Designing a minibinder against a GAF domain-containing protein

We start with a 67-residue minibinder that lays its second and third helices against a helical face of its target, a GAF domain-containing protein.

Target sequence: MMEHGQHGDFDRLHDMIAGSEDLKGVLDGVAGFAARALSRSTGERIECAVTLRRRRRSATIAGSSDDAVLLDRIEQALGEGPCVEALKVGHSVVLSDASADPCWPRYSESLLQAGCRSAMGVPLTLGDQAGAVLNFLAPVTGAFTRDAIADAEAFADMASRILRLAIRIAGADQLAEVYRRGKTPR

Starting design: MKEELKDLLRRLRRARERASGDNADKLERIARMVESFLNSDEGQDEEEFFIFLFFLRIFIEDFEREQ

In silico complex, binder last:
């Protein structure tokens, strides 16, 4: 019989999701915290968005700001960029300089128009059925140094562990609703 | 709030001391993030903060139980 720790932590997470908060609120919190943590460690104003993938389809479902969500949705609609690539390859991908990027010219132009000069996709492993990626956006070139990448990957490891639990608790209906809302930019 | 985060930081540093390789590096980086929040004078979204505390607590417990 589960008596302490395990049961208590599960109950706390369940109450957070089912009570006054939903899965989207948890995902927005992840994006917001990630953005602030990397902003502090890099000294730059970093924004973050979250893309959820299920069954080879992706949607932007959360972010630290409306601008971060919009830029991530543009990336997903174009089908090119560091987060799209990170989902495919399963490791972090960096766009170091949007003004000189040979790989993703349409996404890079969108970044520049929004005042961003670099971006990074960091994948989260949520199990066999789902994945996610954190999209970090910065106003300067070269913001995502080796240390910044390692910081983001450590955060992603922590977030992956908890998001797996949150997704199990939320159930199919709540997850489907978050995914549907993320798909509707146009 | 800050007192709970300070306790988690102490536990995180203990877990790091027992860890090696990539796990020790990850734990150290999370510890630095926690220190940054503790030393920040900026206002924080209470909901984001509570979510982070739950993430951090479960993360730390995973390493503590494996030791």
């Amino acid at each position: 019989m589960m008596e302490h720790g395990q049961h208590g932590d599960f109950d706390r997470l369940h109450d957070m999701i089912a009570g006054s908060e939903d899965l989207k609120g948890v995902l927005d919190g992840v994006a917001g915290f990630a953005a602030r943590a990397l902003s502090r460690s890099t000294g730059e104003r970093i924004e973050c968005a979250v893309t959820l993938r299920r069954r080879r389809r992706s949607a932007t479902i959360a972010g630290s700001s409306d601008d971060a969500v919009l830029l991530d949705r543009i990336e997903q609609a174009l089908g090119e960029g560091p987060c799209v690539e990170a989902l495919k390859v399963g490791h972090s991908v960096v766009l170091s300089d949007a003004s000189a990027d040979p790989c993703w010219p349409r996404y890079s132009e969108s970044l520049l128009q929004a005042g961003c000069r670099s971006a990074m996709g960091v994948p989260l492993t949520l199990g066999d059925q789902a994945g996610a990626v954190l999209n970090f956006l910065a106003p300067v070139t070269g913001a995502f140094t080796r240390d910044a990448i390692a910081d983001a990957e450590a955060f992603a490891d922590m977030a992956s562990r908890i998001l797996r639990l949150a997704i199990r608790i939320a159930g199919a209906d709540q997850l489907a609703e978050v995914y549907r809302r993320g798909k509707t930019p146009r | 709030m800050k007192e709970e985060l300070k306790d988690l930081l102490r536990r995180l540093r203990r877990a790091r001391e027992r860890a090696s390789g990539d796990n020790a590096d990850k734990l150290e980086r999370i510890a630095r993030m926690v220190e940054s929040f503790l030393n920040s004078d900026e206002g924080q979204d209470e909901e984001e903060f509570f979510i982070f505390l739950f993430f951090l607590r479960i993360f730390i417990e995973d390493f503590e139980r494996e030791q």

On binder helix 2, K26 and R29 pair with target aspartates. Helix 3 sets a row of phenylalanines and isoleucines against a largely nonpolar surface that includes target F33, M158 and I162. None of these binders has been made or assayed, so all structures and outcomes are computed.

1. Put simply, K26→E, E47→V, F52→Q and F63→S are predicted to make the binder stick far less tightly. The candidate has no reliable pose. Plausibly, E26 repels its former salt-bridge partner, target D157, while polar Q52 covers target F33 poorly. We keep the starting design.

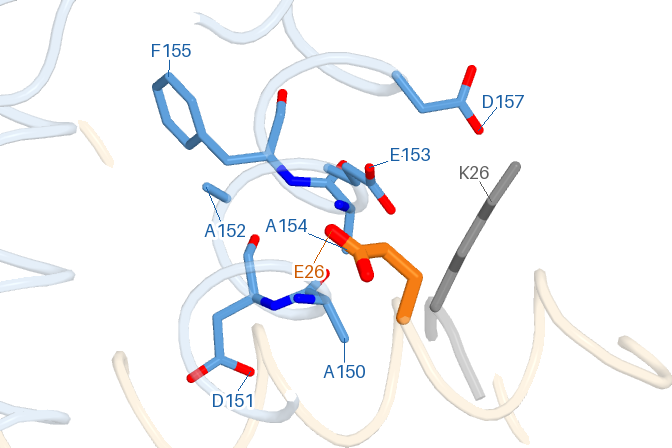
K26→E laid onto the earlier pose near target A154 and D157, with the old side chain gray, the new one orange and the target blue. These views use one predicted model apiece and draw its polar contacts as dashes; the discussion ignores those that don't recur across predictions.

2. With R32→K and F55→L, the binder is predicted to be tighter than the starting design. Position 32 has no steady target contact either way. L55 keeps target V30 and I162 and trades V26 for M158, suggesting that leucine fits this nonpolar patch better. Binder F50 also gains target D9 and L13. Both edits carry forward.

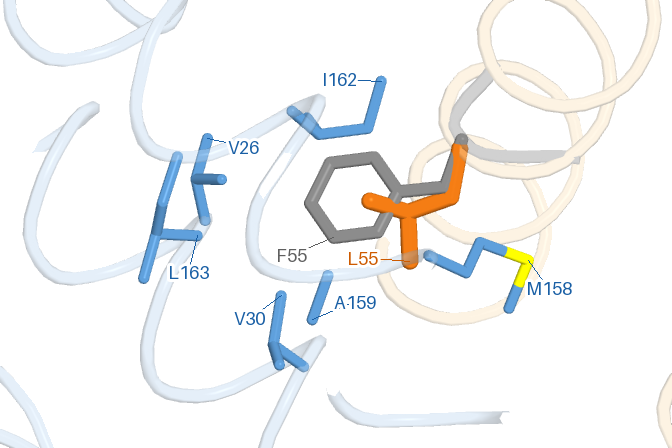
F55→L with target V26, V30, M158 and I162.

3. Here is the call for F54→K and D62→T: predicted binding is far down. Position 54 leaves target F10, L13 and L165 for M16 and a salt bridge with E21. Position 62 loses its bridge to target R161, the pose shifts, and binder K26 loses its bridge to target D157. The new charge pair apparently cannot cover those losses, and we keep neither edit.

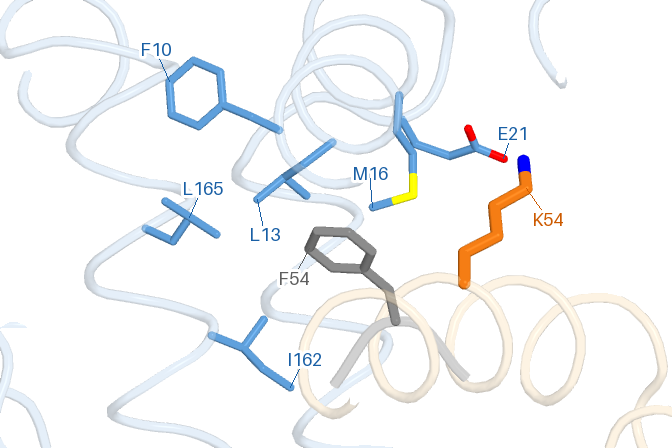
F54→K with target F10, L13, M16, E21 and L165.

4. If we introduce F50→I, F54→I, L55→F and F59→E, we expect much looser binding. No dependable pose emerges. F59 rests on target M158 and R161, so glutamate may put a charge where nonpolar cover is needed, though the other edits could share the blame. All are dropped.

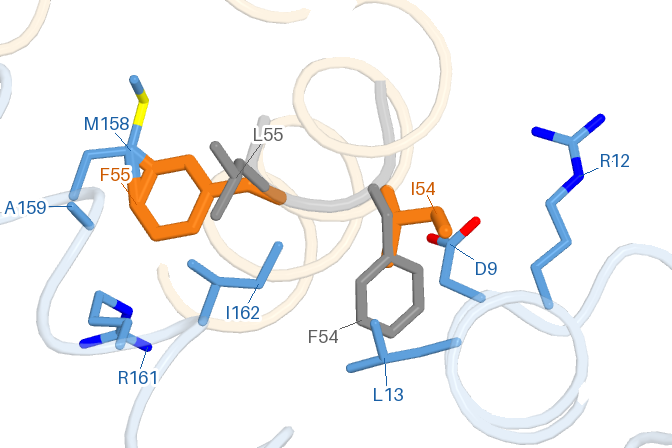
L55→F and F54→I with target L13, M158 and I162.

5. In the E48→G and F50→Y candidate, modelled binding is weaker than in the best design so far. Glycine gives up packing on target F33 and a salt bridge to R36, and it tends to destabilize helices. Y50 only grazes target M16, where phenylalanine also reaches D9, R12 and L13. Neither edit stays.

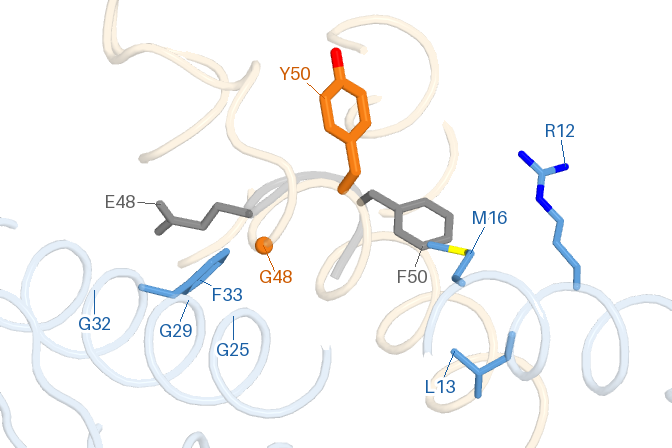
F50→Y and E48→G with target M16, G25 and F33.

6. Put simply, I30→A, F50→L, F52→A and L55→E greatly loosen the predicted grip. The binder cannot be placed with confidence. The alanines would reduce cover on target A154, M158 and F33, and E55 would bring a charge among target V30, M158 and I162. We set this candidate aside.

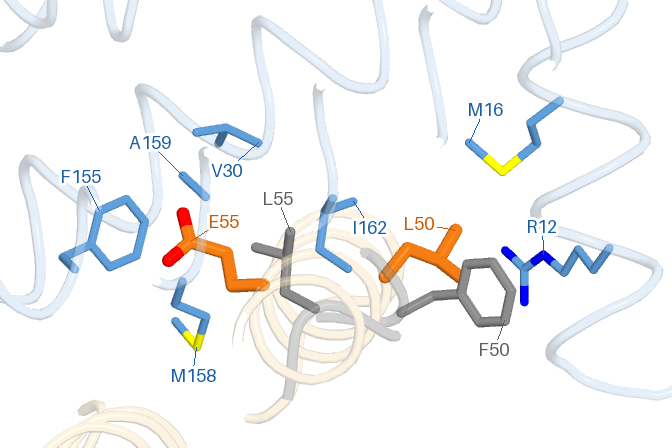
F50→L and L55→E laid onto the earlier pose near target M16, V30, M158 and I162.

7. With K26→E, F37→T, F52→Y and L55→F, the binder is computed to be far looser than the best design so far. Without a trustworthy pose, we reason from the old contacts: E26 would face acidic target D157, and both F37 and F52, which lean on target F33, become more polar. Nothing carries forward.

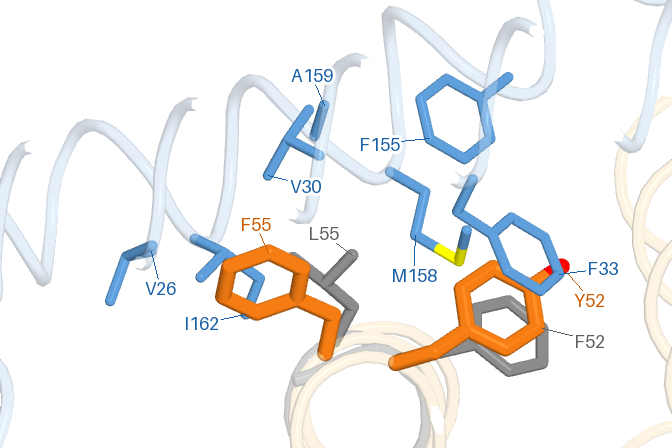
L55→F and F52→Y laid onto the earlier pose near target V30, F33 and I162.

8. The call for M33→V, F50→I, F54→L and L55→Y is that predicted binding falls steeply. The shorter V33 loses target D151 and F155, and I50 merely brushes target R12. Y55 gains a hydrogen bond to the backbone of target V26, which apparently does not make up for the lost packing. We discard these edits.

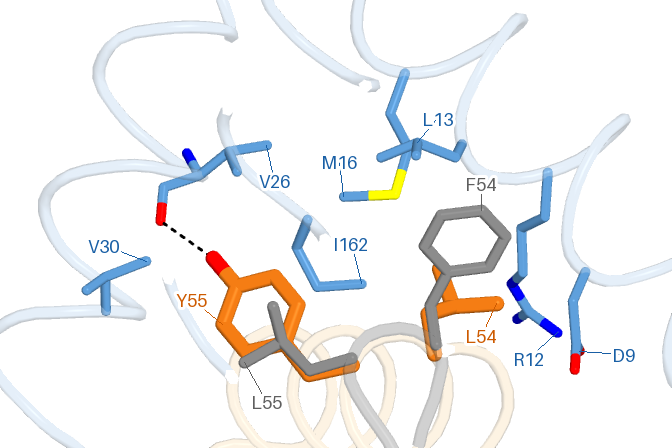
L55→Y and F54→L with target L13, V26, V30 and I162.

9. If we introduce I30→F and S36→W, we see much looser binding in the model. F30 still meets target A154 and M158, and W36 lies against target R40 and S41. However, binder M33 loses target D151 and F155, and binder R29 loses target A154. The bulkier rings may lever helix 2 away. Neither is kept.

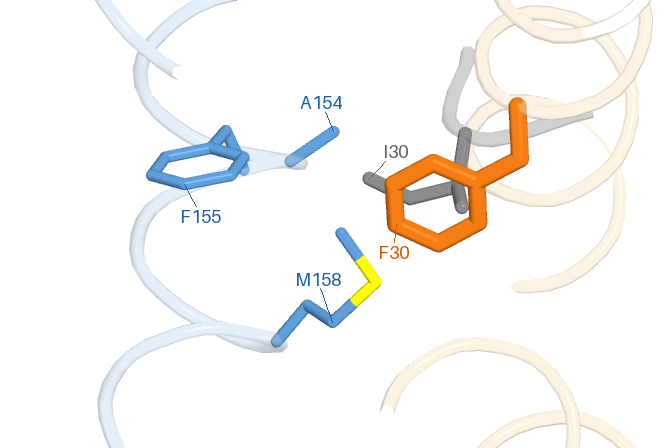
I30→F with target A154, F155 and M158.

10. In the K26→E and F54→S candidate, predicted binding is far weaker than in the best design so far. The pose is uncertain. Glutamate again would face target D157, and small, polar serine can hardly replace a ring against target F10, L13 and L165. We cannot separate the two effects, and both edits go.

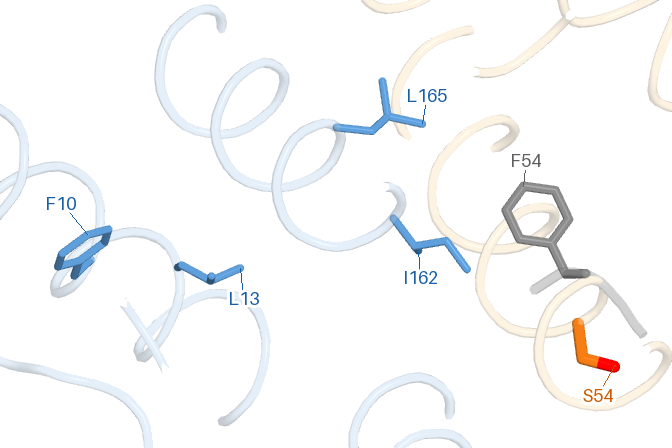
F54→S with target F10, L13, I162 and L165.

11. Put simply, F52→L, R57→T, I58→V and E61→T are predicted to make the binder stick more tightly. L52 still covers target F33, while V58 keeps target I162 and trades L165 for F10 and R161. Neither threonine makes a lasting contact. Binder I51 gains target G29 and V30, so smaller side chains may let helix 3 settle better. All four carry forward.

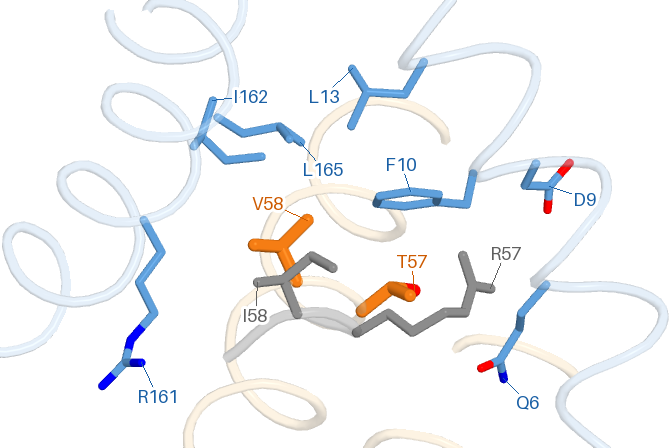
I58→V and R57→T with target D9, F10, R161 and I162.

12. With F50→K and F54→K, the binder is expected to be tighter than the best design so far. Position 50 lets go of target R12. As the pose shifts, position 54 leaves target L13 and I162 to lie along M16 and hydrogen-bond to S20. Lysine's long stem and polar tip may suit that edge, although candidate 3 suggests that its value depends on the accompanying residues. We keep both.

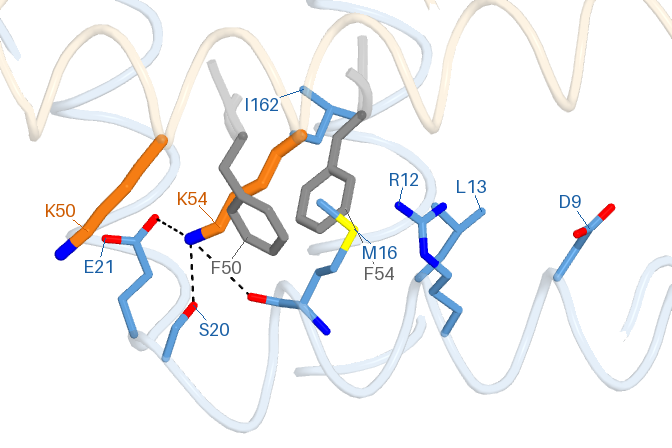
F54→K and F50→K with target R12, L13, M16 and S20.

13. Here is the call for V34→T and E64→N: computed binding is down. Neither position holds the target before or after, so direct contacts do not explain it. Elsewhere, binder F37 regains target F33 and binder K54 loses its hydrogen bond to target S20, hinting at an indirect effect. The edits are dropped.

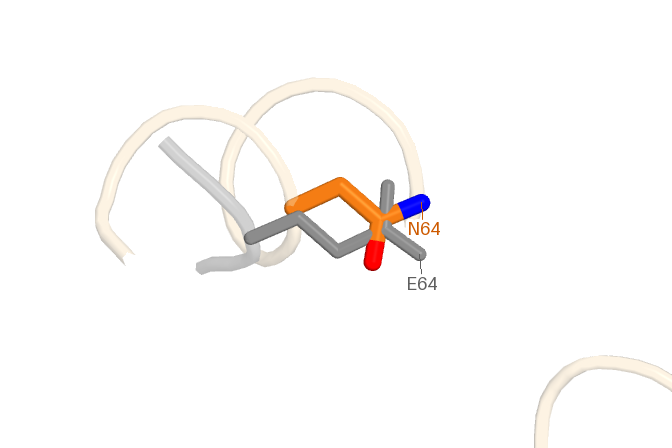
E64→N, with no target residue close enough to be drawn.

14. If we introduce R29→N and D62→E, we expect far looser binding. No convincing pose remains. R29 forms salt bridges with target D147 and D151 and a hydrogen bond to the D147 backbone, a network that short, neutral asparagine is unlikely to reproduce. The edit at position 62, beside target R161, preserves charge and seems the lesser suspect. Neither stays.

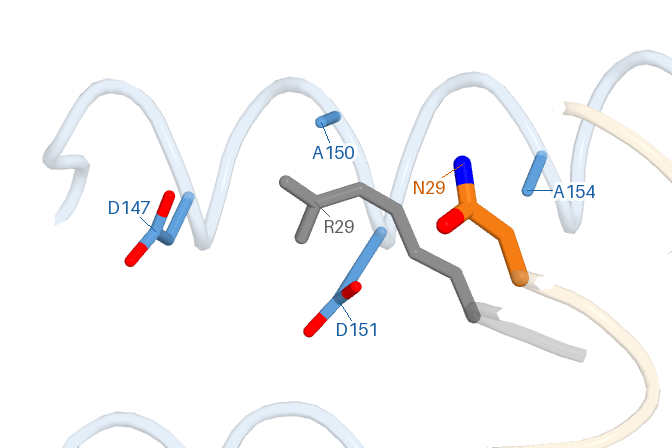
R29→N with target D147, A150 and D151.

15. In the I30→M, E42→R, E48→I and F63→L candidate, modelled binding is much weaker than in the best design so far. Its placement is unresolved. One likely cost is that I48 cannot form the glutamate's salt bridges with target R36 and R40, and M30 may also disturb packing on target A154 and M158. We keep none of them.

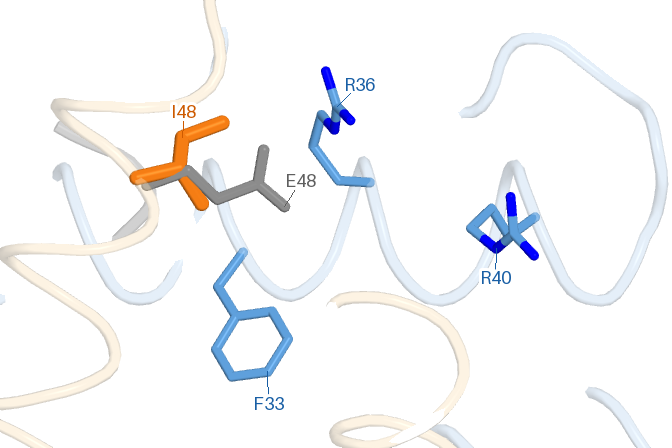
E48→I with target F33, R36 and R40.

16. Put simply, E42→D and I51→F loosen the predicted hold. D42 gains a salt bridge to target R40, and F51 adds target V26 and V30 to G29 and F33. Yet binder L55 loses target F33, so the larger ring may crowd its neighbor. Both edits are left behind.

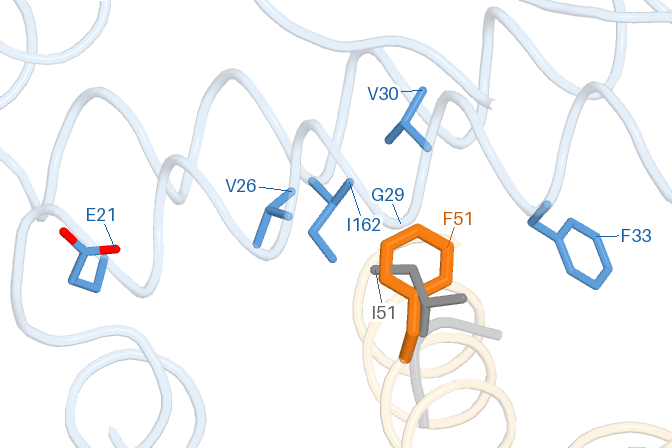
I51→F with target V26, G29, V30 and F33.

17. With R29→F, F37→Y, L55→M and F59→D, the binder is predicted to be far looser than the best design so far. It finds no clear pose. F29 cannot form salt bridges with target D147 and D151, and D59 would put an acid beside target D157 and nonpolar M158. These edits are not kept.

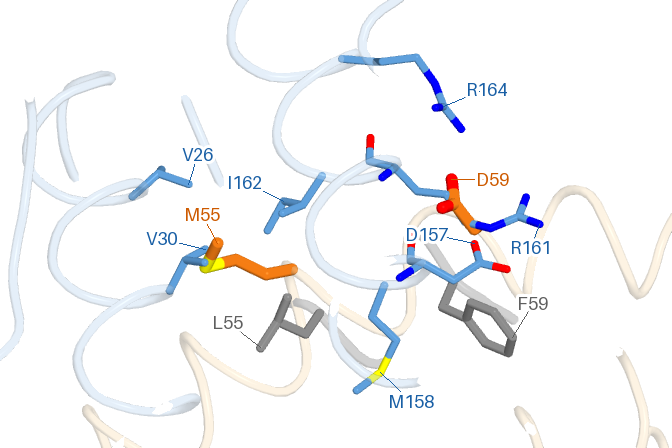
L55→M and F59→D laid onto the earlier pose near target D157, M158, R161 and I162.

The best design overall is candidate 12, predicted to bind far better than the start. It carries R32→K, F50→K, F52→L, F54→K, F55→L, R57→T, I58→V and E61→T.

Final design: MKEELKDLLRRLRRARERASGDNADKLERIAKMVESFLNSDEGQDEEEFKILLKLLTVFITDFEREQ

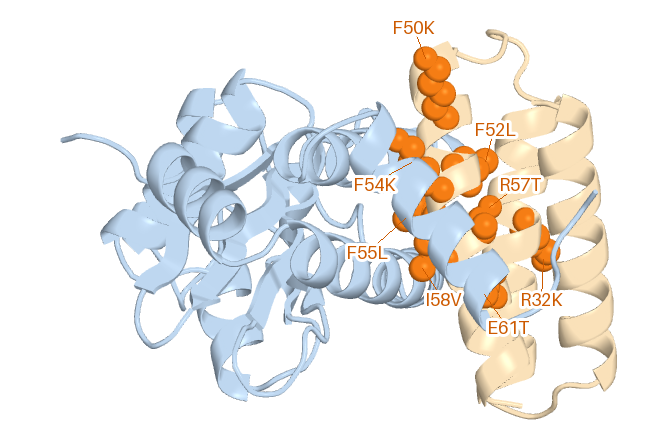
The whole final complex, with the target pale blue, the binder pale orange and side chains that differ from the start as orange spheres.

So what does this target want? Because the edits come in groups, each preference is an inference. On binder helix 2, the predictions favor positive side chains at 26 and 29, facing target D157, D147 and D151, with I30 and M33 providing nonpolar packing. On helix 3, they favor an acid at 48 for target R36 and R40. They also favor modest aliphatic side chains at 51, 52, 55 and 58, with phenylalanine at 59, over the surface around target F33, M158 and I162. Lysines at 50 and 54 are favored together in that setting.

The predictions disfavor reversing the charge at 26, removing it at 29 or 48, placing acids at 55 or 59, and adding aromatic bulk at 30, 51 or 55. What they favor is a compact nonpolar center with matching charges around its rim.